Researcher: The target is signal peptidase I from Paenibacillus wynnii, possibly just one domain of it, with this sequence: MKAEYYSAAICRAMDRLGFIELRSTGTSMFPFIHERDTCFFRSFEPTHVKPGDVLLFINDEGALVCHRVIKVNKEHNEAPAFIICKGDTNLLPDPPVPSGQVIGKLTHIRKRWLTLSPDNGLGRLWGKLIIGMPPFAYILHRVARLYRWRSNYLSTRP

The starting minibinder is: MSKKEWKEQLIKAVDFIARLFGKEREEFAKRIKEAISNFDGSPEDLIKELKKLAPKMKDPQNRGILKLLIYFLYDLLEMMKAEEAA

A model of the two together, with the target as the first chain:
């Protein structure tokens, strides 16, 4: 079974669907995305990708990842060959993401009290802070680490 | 795609898609594969049934999996039509 075949088929499916919704798992985009938030994705347009976008892609290990674009390797007004992403709470970027492994782009997140988007409002401001202020990302990394530790500790208590 | 059973390709797609969402989706994937295997209709008929089922799923991940399967099945249908076209 070739992962490339199914990845391409999923990308084609996203183009035909327009959008899908998925529930978030994990903490790499905390607090922008909490576990169990509903995330909405649309088809990916490689020529319009920019820093601050949040992408859904398949990583080198075959897992589904939802991380923020921090740098785009563009040579012209063409689709980039590779995109550099990072989880908001991570210190290091992901390995470069080939455009063909991107499944979709996050449009918005439905939370209990509000809706966030990486393209406007507080969501856009958050993205700019993550990308533009390294000390902020470091502090967030520390906070997320404590959050994961607290969650794990409480889960193991009888 | 008359030489390949469309069900076999769809079952492989279920395995791939569910794996992307992690181990906790193995039971859901198993149930979907069983339903596909036992389905006595055309690919078009299965699309109709999946469209009815997807909005009823309360879990967004399971809904997403079903929606991706619907469009993967559309992709298979296009391949079958291209092979039959004269």
């Amino acid at each position: 079974m070739k992962a490339e075949y199914y990845s391409a088929a999923i990308c084609r499916a996203m183009d035909r669907l327009g959008f899908i919704e998925l529930r978030s798992t994990g903490t790499s985009m905390f607090p922008f995305i909490h576990e169990r938030d509903t995330c909405f994705f649309r088809s990916f347009e490689p020529t319009h990708v920019k820093p601050g976008d949040v992408l859904l892609f398949i990583n080198d290990e075959g897992a589904l990842v939802c991380h923020r674009v921090i740098k785009v390797n563009k040579e012209h007004n063409e689709a980039p060959a590779f995109i550099i992403c990072k989880g908001d709470t991570n210190l290091l970027p992901d390995p470069p993401v080939p455009s063909g492994q991107v499944i979709g782009k996050l449009t918005h997140i439905r939370k209990r009290w509000l809706t966030l988007s990486p393209d406007n409002g507080l969501g856009r401001l958050w993205g700019k802070l993550i990308i533009g202020m390294p000390p902020f990302a470091y502090i967030l990394h520390r906070v997320a680490r404590l959050y994961r530790w607290r969650s794990n500790y409480l889960s193991t208590r009888p | 795609m008359s030489k390949k059973e469309w069900k076999e390709q769809l079952i492989k797609a279920v395995d791939f898609i569910a794996r992307l969402f992690g181990k906790e989706r193995e039971e859901f994937a198993k149930r979907i594969k069983e339903a596909i295997s036992n389905f006595d209709g055309s690919p078009e008929d299965l699309i109709k049934e999946l469209k009815k089922l997807a909005p009823k799923m309360k879990d967004p991940q399971n809904r997403g999996i079903l929606k991706l399967l619907i469009y993967f099945l559309y992709d298979l249908l296009e391949m079958m039509k291209a092979e039959e076209a004269a």

Modeller: Everything said about binding rests on predictions of the interface, so structures and outcomes alike are computed, not measured.

Researcher: The first trial puts isoleucine in place of the binder's Phe16, in helix 1. What happens?

Modeller: The predicted effect is negative. Phe16 rests against the target's Ala3, Tyr6, Ile10 and Ile58, whereas the variant cannot be placed on the target with confidence. Isoleucine is also hydrophobic, but its shorter, branched shape probably fills this patch less well than a flat ring.

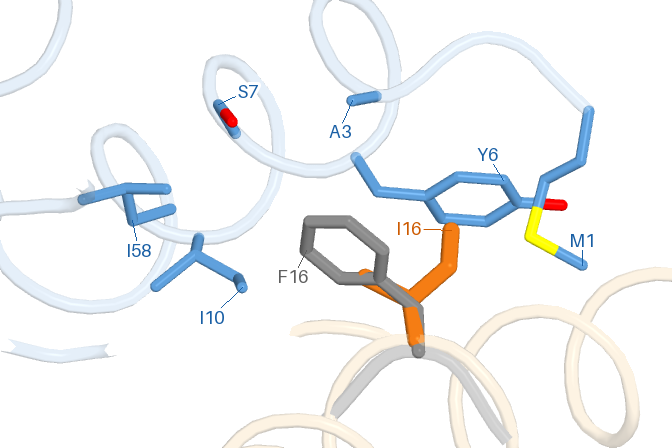
Isoleucine in place of Phe16, overlaid on the earlier pose, with the old side chain gray, the new one orange, and target residues including Ala3, Tyr6, Ile10 and Ile58 blue. Each close-up shows one of several predicted models, with close polar atoms joined by dashes; the text follows the consensus of the predictions, so the two can differ.

Researcher: What about glutamate in place of Met57, in a binder loop?

Modeller: The modelled interface improves, and this becomes the baseline. Neither side chain touches the target consistently. Elsewhere, the binder's Phe72 gains contact with the target's Tyr5, but the contacts don't explain how the loop change helps.

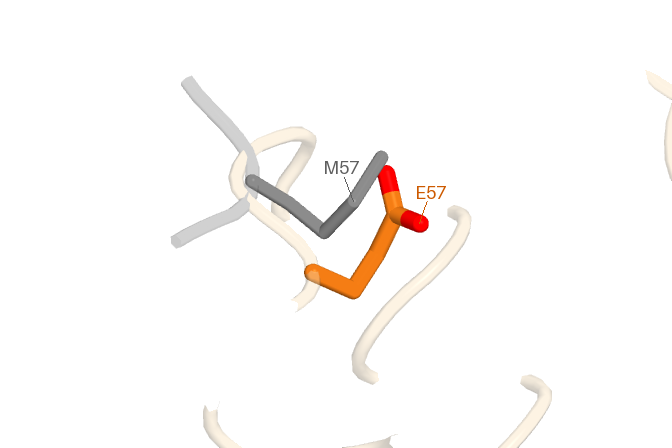
Glutamate in place of Met57, with no target residue near enough to draw.

Researcher: Next come tryptophan in place of Phe21, in helix 1, and aspartate in place of Tyr71, in helix 4.

Modeller: That pair ranks far lower and is dropped. In the baseline, Phe21 meets the target's Leu22 and Leu64, while Tyr71 lies across its Ala13, Arg16 and Leu17. The variant has no reliable binding position. Tryptophan might crowd the leucines, or aspartate might bring charge too close to nonpolar surface; the trial cannot separate the two.

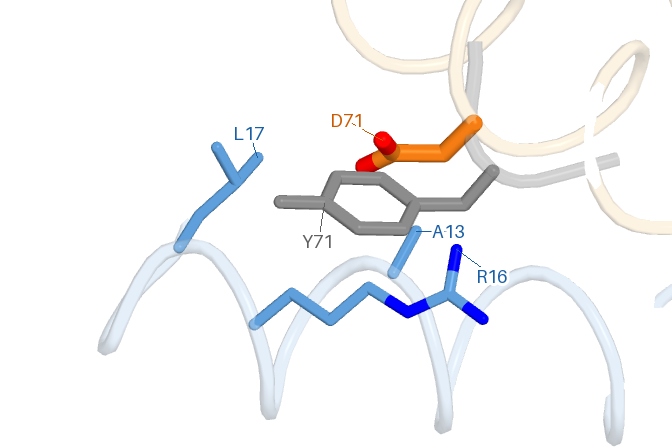
Aspartate in place of Tyr71, with the target's Ala13, Arg16 and Leu17.

Researcher: And glutamate in place of Leu20, in helix 1, with glutamine in place of Leu68, in helix 4?

Modeller: The interface deteriorates sharply in the model. Leu20 sits against the target's Ile58 and Leu64, and Leu68 grazes its Ile10, Ala13 and Leu17. With both replaced, the placement becomes uncertain. Burying polar groups against these hydrophobic residues is probably costly, though neither change can be blamed individually.

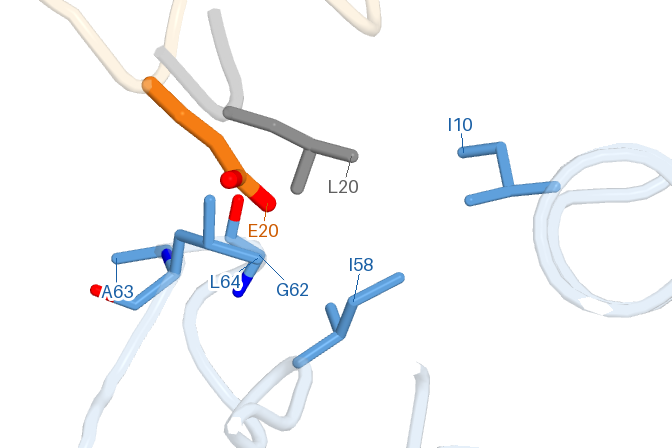
Glutamate in place of Leu20, overlaid on the earlier pose, with target residues including Ile58 and Leu64.

Researcher: How does lysine fare in place of Tyr74, in helix 4?

Modeller: It ranks lower, so the baseline stands. Tyr74 has no consistent partner on the target, and lysine only brushes the target's Arg16. The binder's Lys12 also gains contact with the target's Tyr6. A positive charge near arginine could be unfavorable, but so faint a contact explains little.

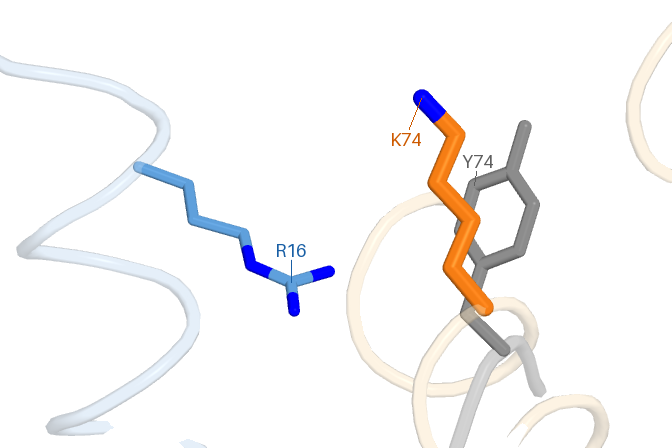
Lysine in place of Tyr74, with the target's Arg16.

Researcher: What does tryptophan do in place of Phe72, on the same helix?

Modeller: Its predicted effect is negative. Phe72 nestles among Tyr5, Tyr6 and Ala9 on a target helix, and with tryptophan the model finds no dependable arrangement. The larger ring system may not fit that space.

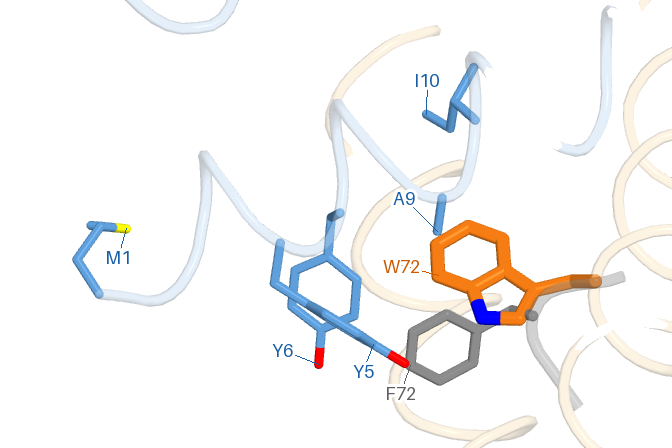
Tryptophan in place of Phe72, with target residues including Tyr5, Tyr6 and Ala9.

Researcher: What about methionine in place of the binder's Phe16?

Modeller: The design ranks much lower. The ring's contacts with the target's Ala3, Tyr6, Ile10 and Ile58 give way to an uncertain pose. Methionine is flexible where isoleucine is branched, yet neither stands in for phenylalanine, which suggests that the broad, rigid ring matters.

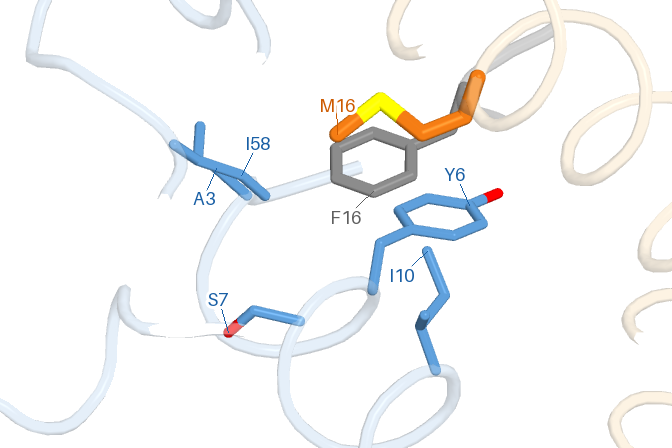
Methionine in place of Phe16, with target residues including Ala3, Tyr6, Ile10 and Ile58.

Researcher: And valine in place of the binder's Tyr71?

Modeller: The modelled interface deteriorates greatly. Tyrosine covers the target's Ala13, Arg16 and Leu17, but the valine variant has no trustworthy placement. Valine may give up that coverage without offering any polar interaction in return. Its branching near the backbone also tends to suit helices poorly.

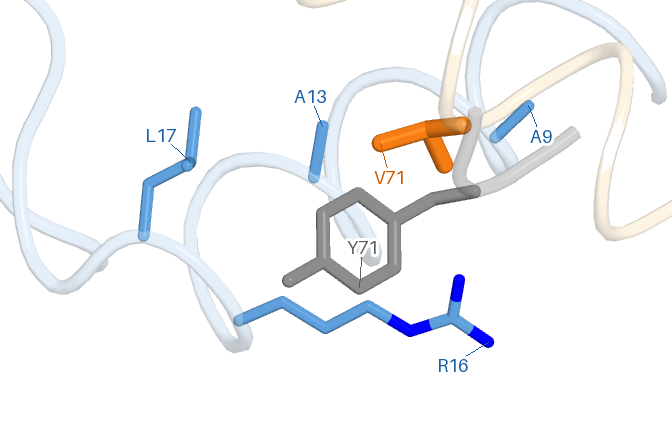
Valine in place of Tyr71, with the target's Ala9, Ala13, Arg16 and Leu17.

Researcher: Suppose leucine goes in place of the binder's Phe72.

Modeller: That ranks lower, and phenylalanine stays. Its fit against the target's Tyr5, Tyr6 and Ala9 is again replaced by an uncertain arrangement. With both a larger aromatic and a smaller aliphatic residue falling short, the site seems to favor phenylalanine's particular size and shape.

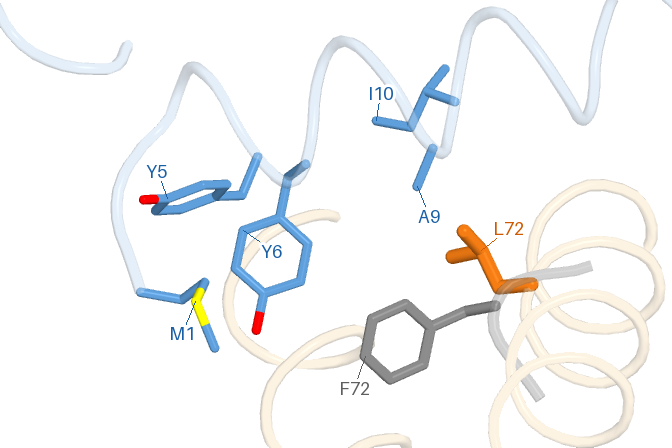
Leucine in place of Phe72, with target residues including Tyr5, Tyr6 and Ala9.

Researcher: What happens with alanine in place of the binder's Leu20?

Modeller: The predicted effect is strongly positive, making this the baseline. Leucine contacts the target's Ile58 and Leu64. Alanine gives up Ile58 but still touches Leu64, and its backbone now forms a hydrogen bond with the backbone of that residue. The small side chain probably lets helix 1 approach the target strand more closely. Elsewhere, the binder's Lys12 picks up the target's Tyr6, and the binder's Pro60 loses the target's Glu21.

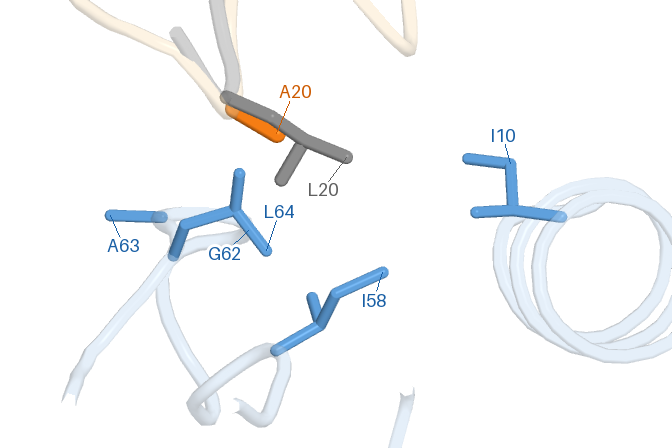
Alanine in place of Leu20, with target residues including Ile58, Ala63 and Leu64.

Researcher: How about asparagine in place of Gln61, in the binder's helix 4?

Modeller: The modelled interface improves, so the change is carried forward. Both amides lie against the target's Arg23 and hydrogen-bond to its backbone. The binder's Ala20 gains contact with the target's Ala63, while the binder's Lys12 leaves the target's Tyr6. The shorter amide may hold the same bond with less flexibility, though the contacts alone don't settle that.

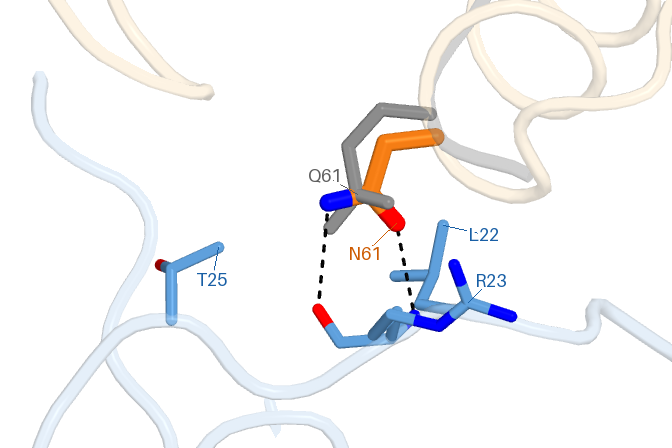
Asparagine in place of Gln61, with the target's Leu22, Arg23 and Thr25.

Researcher: Now take glutamine in place of Ala13, in helix 1, and methionine in place of Pro60, in helix 4.

Modeller: The ranking is essentially unchanged, and neither is kept. Ala13 touches the target's Tyr6, whereas glutamine hydrogen-bonds to that residue's backbone. Methionine keeps proline's contacts with the target's Leu22 and Arg23 and extends to Glu21 and Thr38. The binder's Gln9 gains a hydrogen bond to the target's Tyr5, but the binder's Phe72 loses the target's Tyr6. Gains and losses may cancel; added contacts do not guarantee a better prediction.

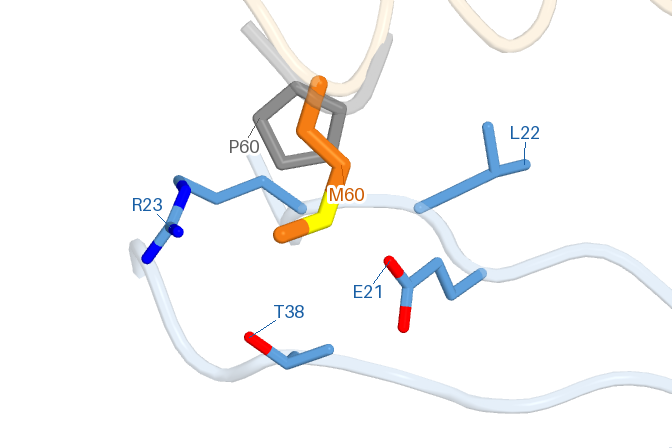
Methionine in place of Pro60, with the target's Glu21, Leu22, Arg23 and Thr38.

Researcher: What about glutamine in place of Asp75, in the binder's helix 4?

Modeller: It ranks far lower. Aspartate forms a salt bridge with the target's Arg12. Glutamine still hydrogen-bonds to that arginine and touches the target's Ala9, but it has no charge. The binder's Ala20 also loses the target's Ala63. The likely lesson is that a neutral hydrogen bond cannot replace the charge pairing here.

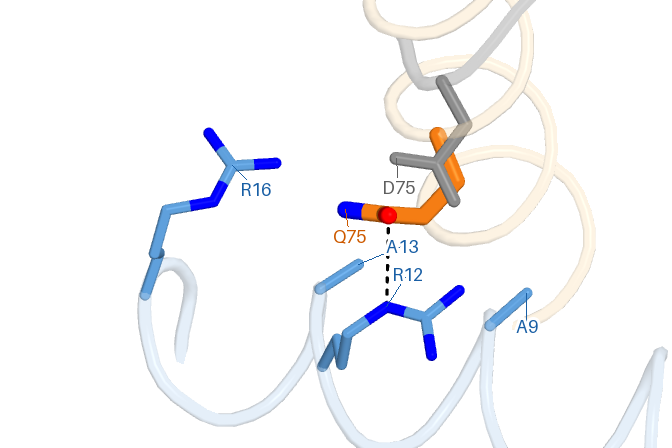
Glutamine in place of Asp75, with the target's Ala9, Arg12, Ala13 and Arg16.

Researcher: And serine in place of the binder's Tyr71, together with lysine in place of its Tyr74?

Modeller: The predicted effect is positive, and both enter the baseline. Serine keeps tyrosine's contact with the target's Ala13, loses Leu17, and hydrogen-bonds to Arg16, including a bond involving backbone. At position 74, tyrosine in this baseline leans against the target's Arg16, and lysine does likewise. The binder's Phe16 and Ile17 both lose the target's Ile10.

Serine's polar bonds may supply what valine could not. However, serine has no trial of its own, and lysine alone ranks lower on an earlier baseline, so the credit belongs to the pair.

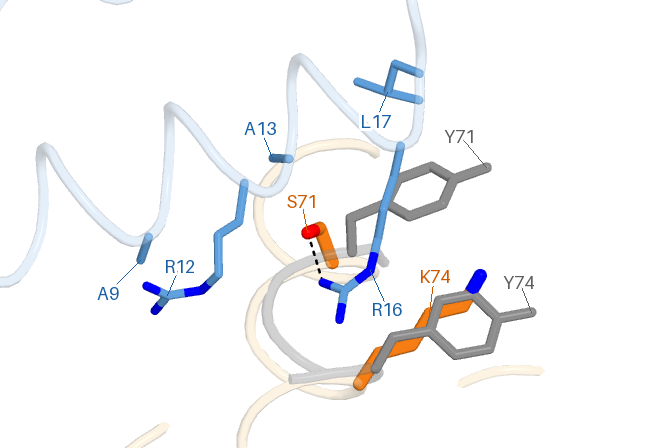
Serine in place of Tyr71 and lysine in place of Tyr74, with target residues including Ala13, Arg16 and Leu17.

Researcher: What does leucine do in place of Lys67, in the binder's helix 4?

Modeller: The design ranks about level with the baseline, which keeps lysine. Both side chains rest against the target's Leu17. Lysine's hydrocarbon stem probably provides that nonpolar contact already.

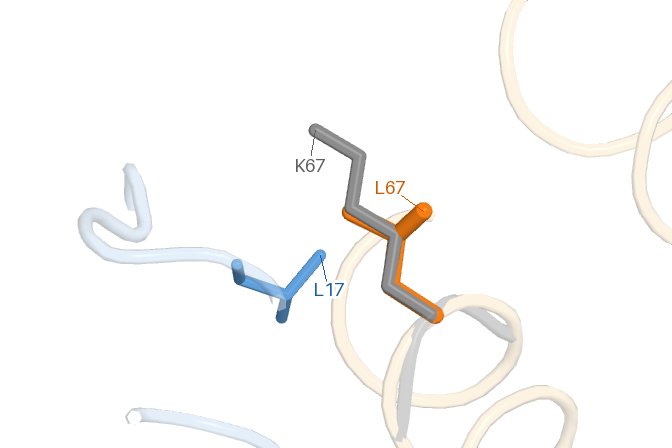
Leucine in place of Lys67, with the target's Leu17.

Researcher: How does methionine in place of the binder's Phe16 fare on this baseline?

Modeller: The modelled interface deteriorates, though less severely than before, and the change is dropped. Phenylalanine touches the target's Ala3, Tyr6 and Ile58, while methionine meets Tyr5 and Tyr6. The binder's Ile17 regains the target's Ile10, and the binder's Leu68 trades Ile10 for the target's Met14. The binder's Ser71 loses its hydrogen bonds to the target's Arg16 and bonds to the backbone of the target's Ala13 instead. The ring thus seems to help position both binder helices.

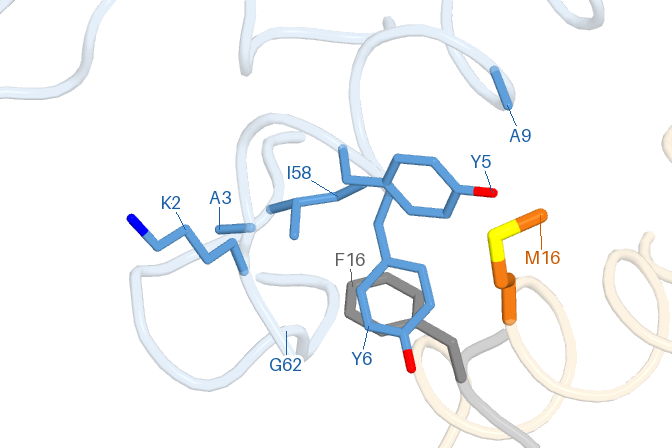
Methionine in place of Phe16, with target residues including Ala3, Tyr5, Tyr6 and Ile58.

Researcher: Which design comes out best overall?

Modeller: The one carrying Ala20, Glu57, Asn61, Ser71 and Lys74. It ranks far higher than the start, with a confidently predicted interface. Its sequence is: MSKKEWKEQLIKAVDFIARAFGKEREEFAKRIKEAISNFDGSPEDLIKELKKLAPKEKDPNNRGILKLLISFLKDLLEMMKAEEAA

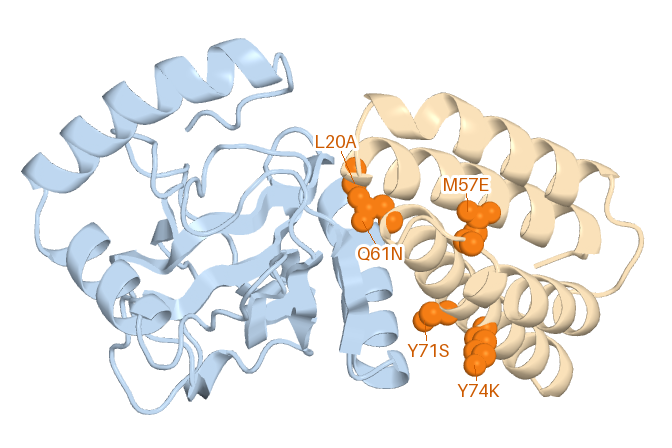
The whole final complex, with the target pale blue, the binder pale orange and the side chains that differ from the start as orange spheres.

Researcher: So what does this target want from a binder?

Modeller: The predictions favor phenylalanine at binder positions 16 and 72, around the target's Tyr6, and a small alanine at 20, whose backbone bonds to the target's Leu64. The binder's Phe21, Leu68 and Lys67 supply further nonpolar contact, with leucine serving about equally at 67.

Along the target strand bearing Glu21 and Arg23, asparagine is favored at binder position 61, with the binder's Pro60 alongside and its Arg63 pairing with Glu21. The target's Arg12 and Arg16 suit acidic partners: the binder's Asp75 bridges to both, and its Glu78 to Arg16, although only Asp75 is tested. Serine at 71 with lysine at 74 is favored as a pair, and glutamate at 57 helps for unclear reasons.

The predictions argue against replacing Phe16 or Phe72 on hydrophobicity alone, removing the charge at 75, or using valine at 71. They also disfavor making positions 20 and 68 polar together, and combining tryptophan at 21 with aspartate at 71.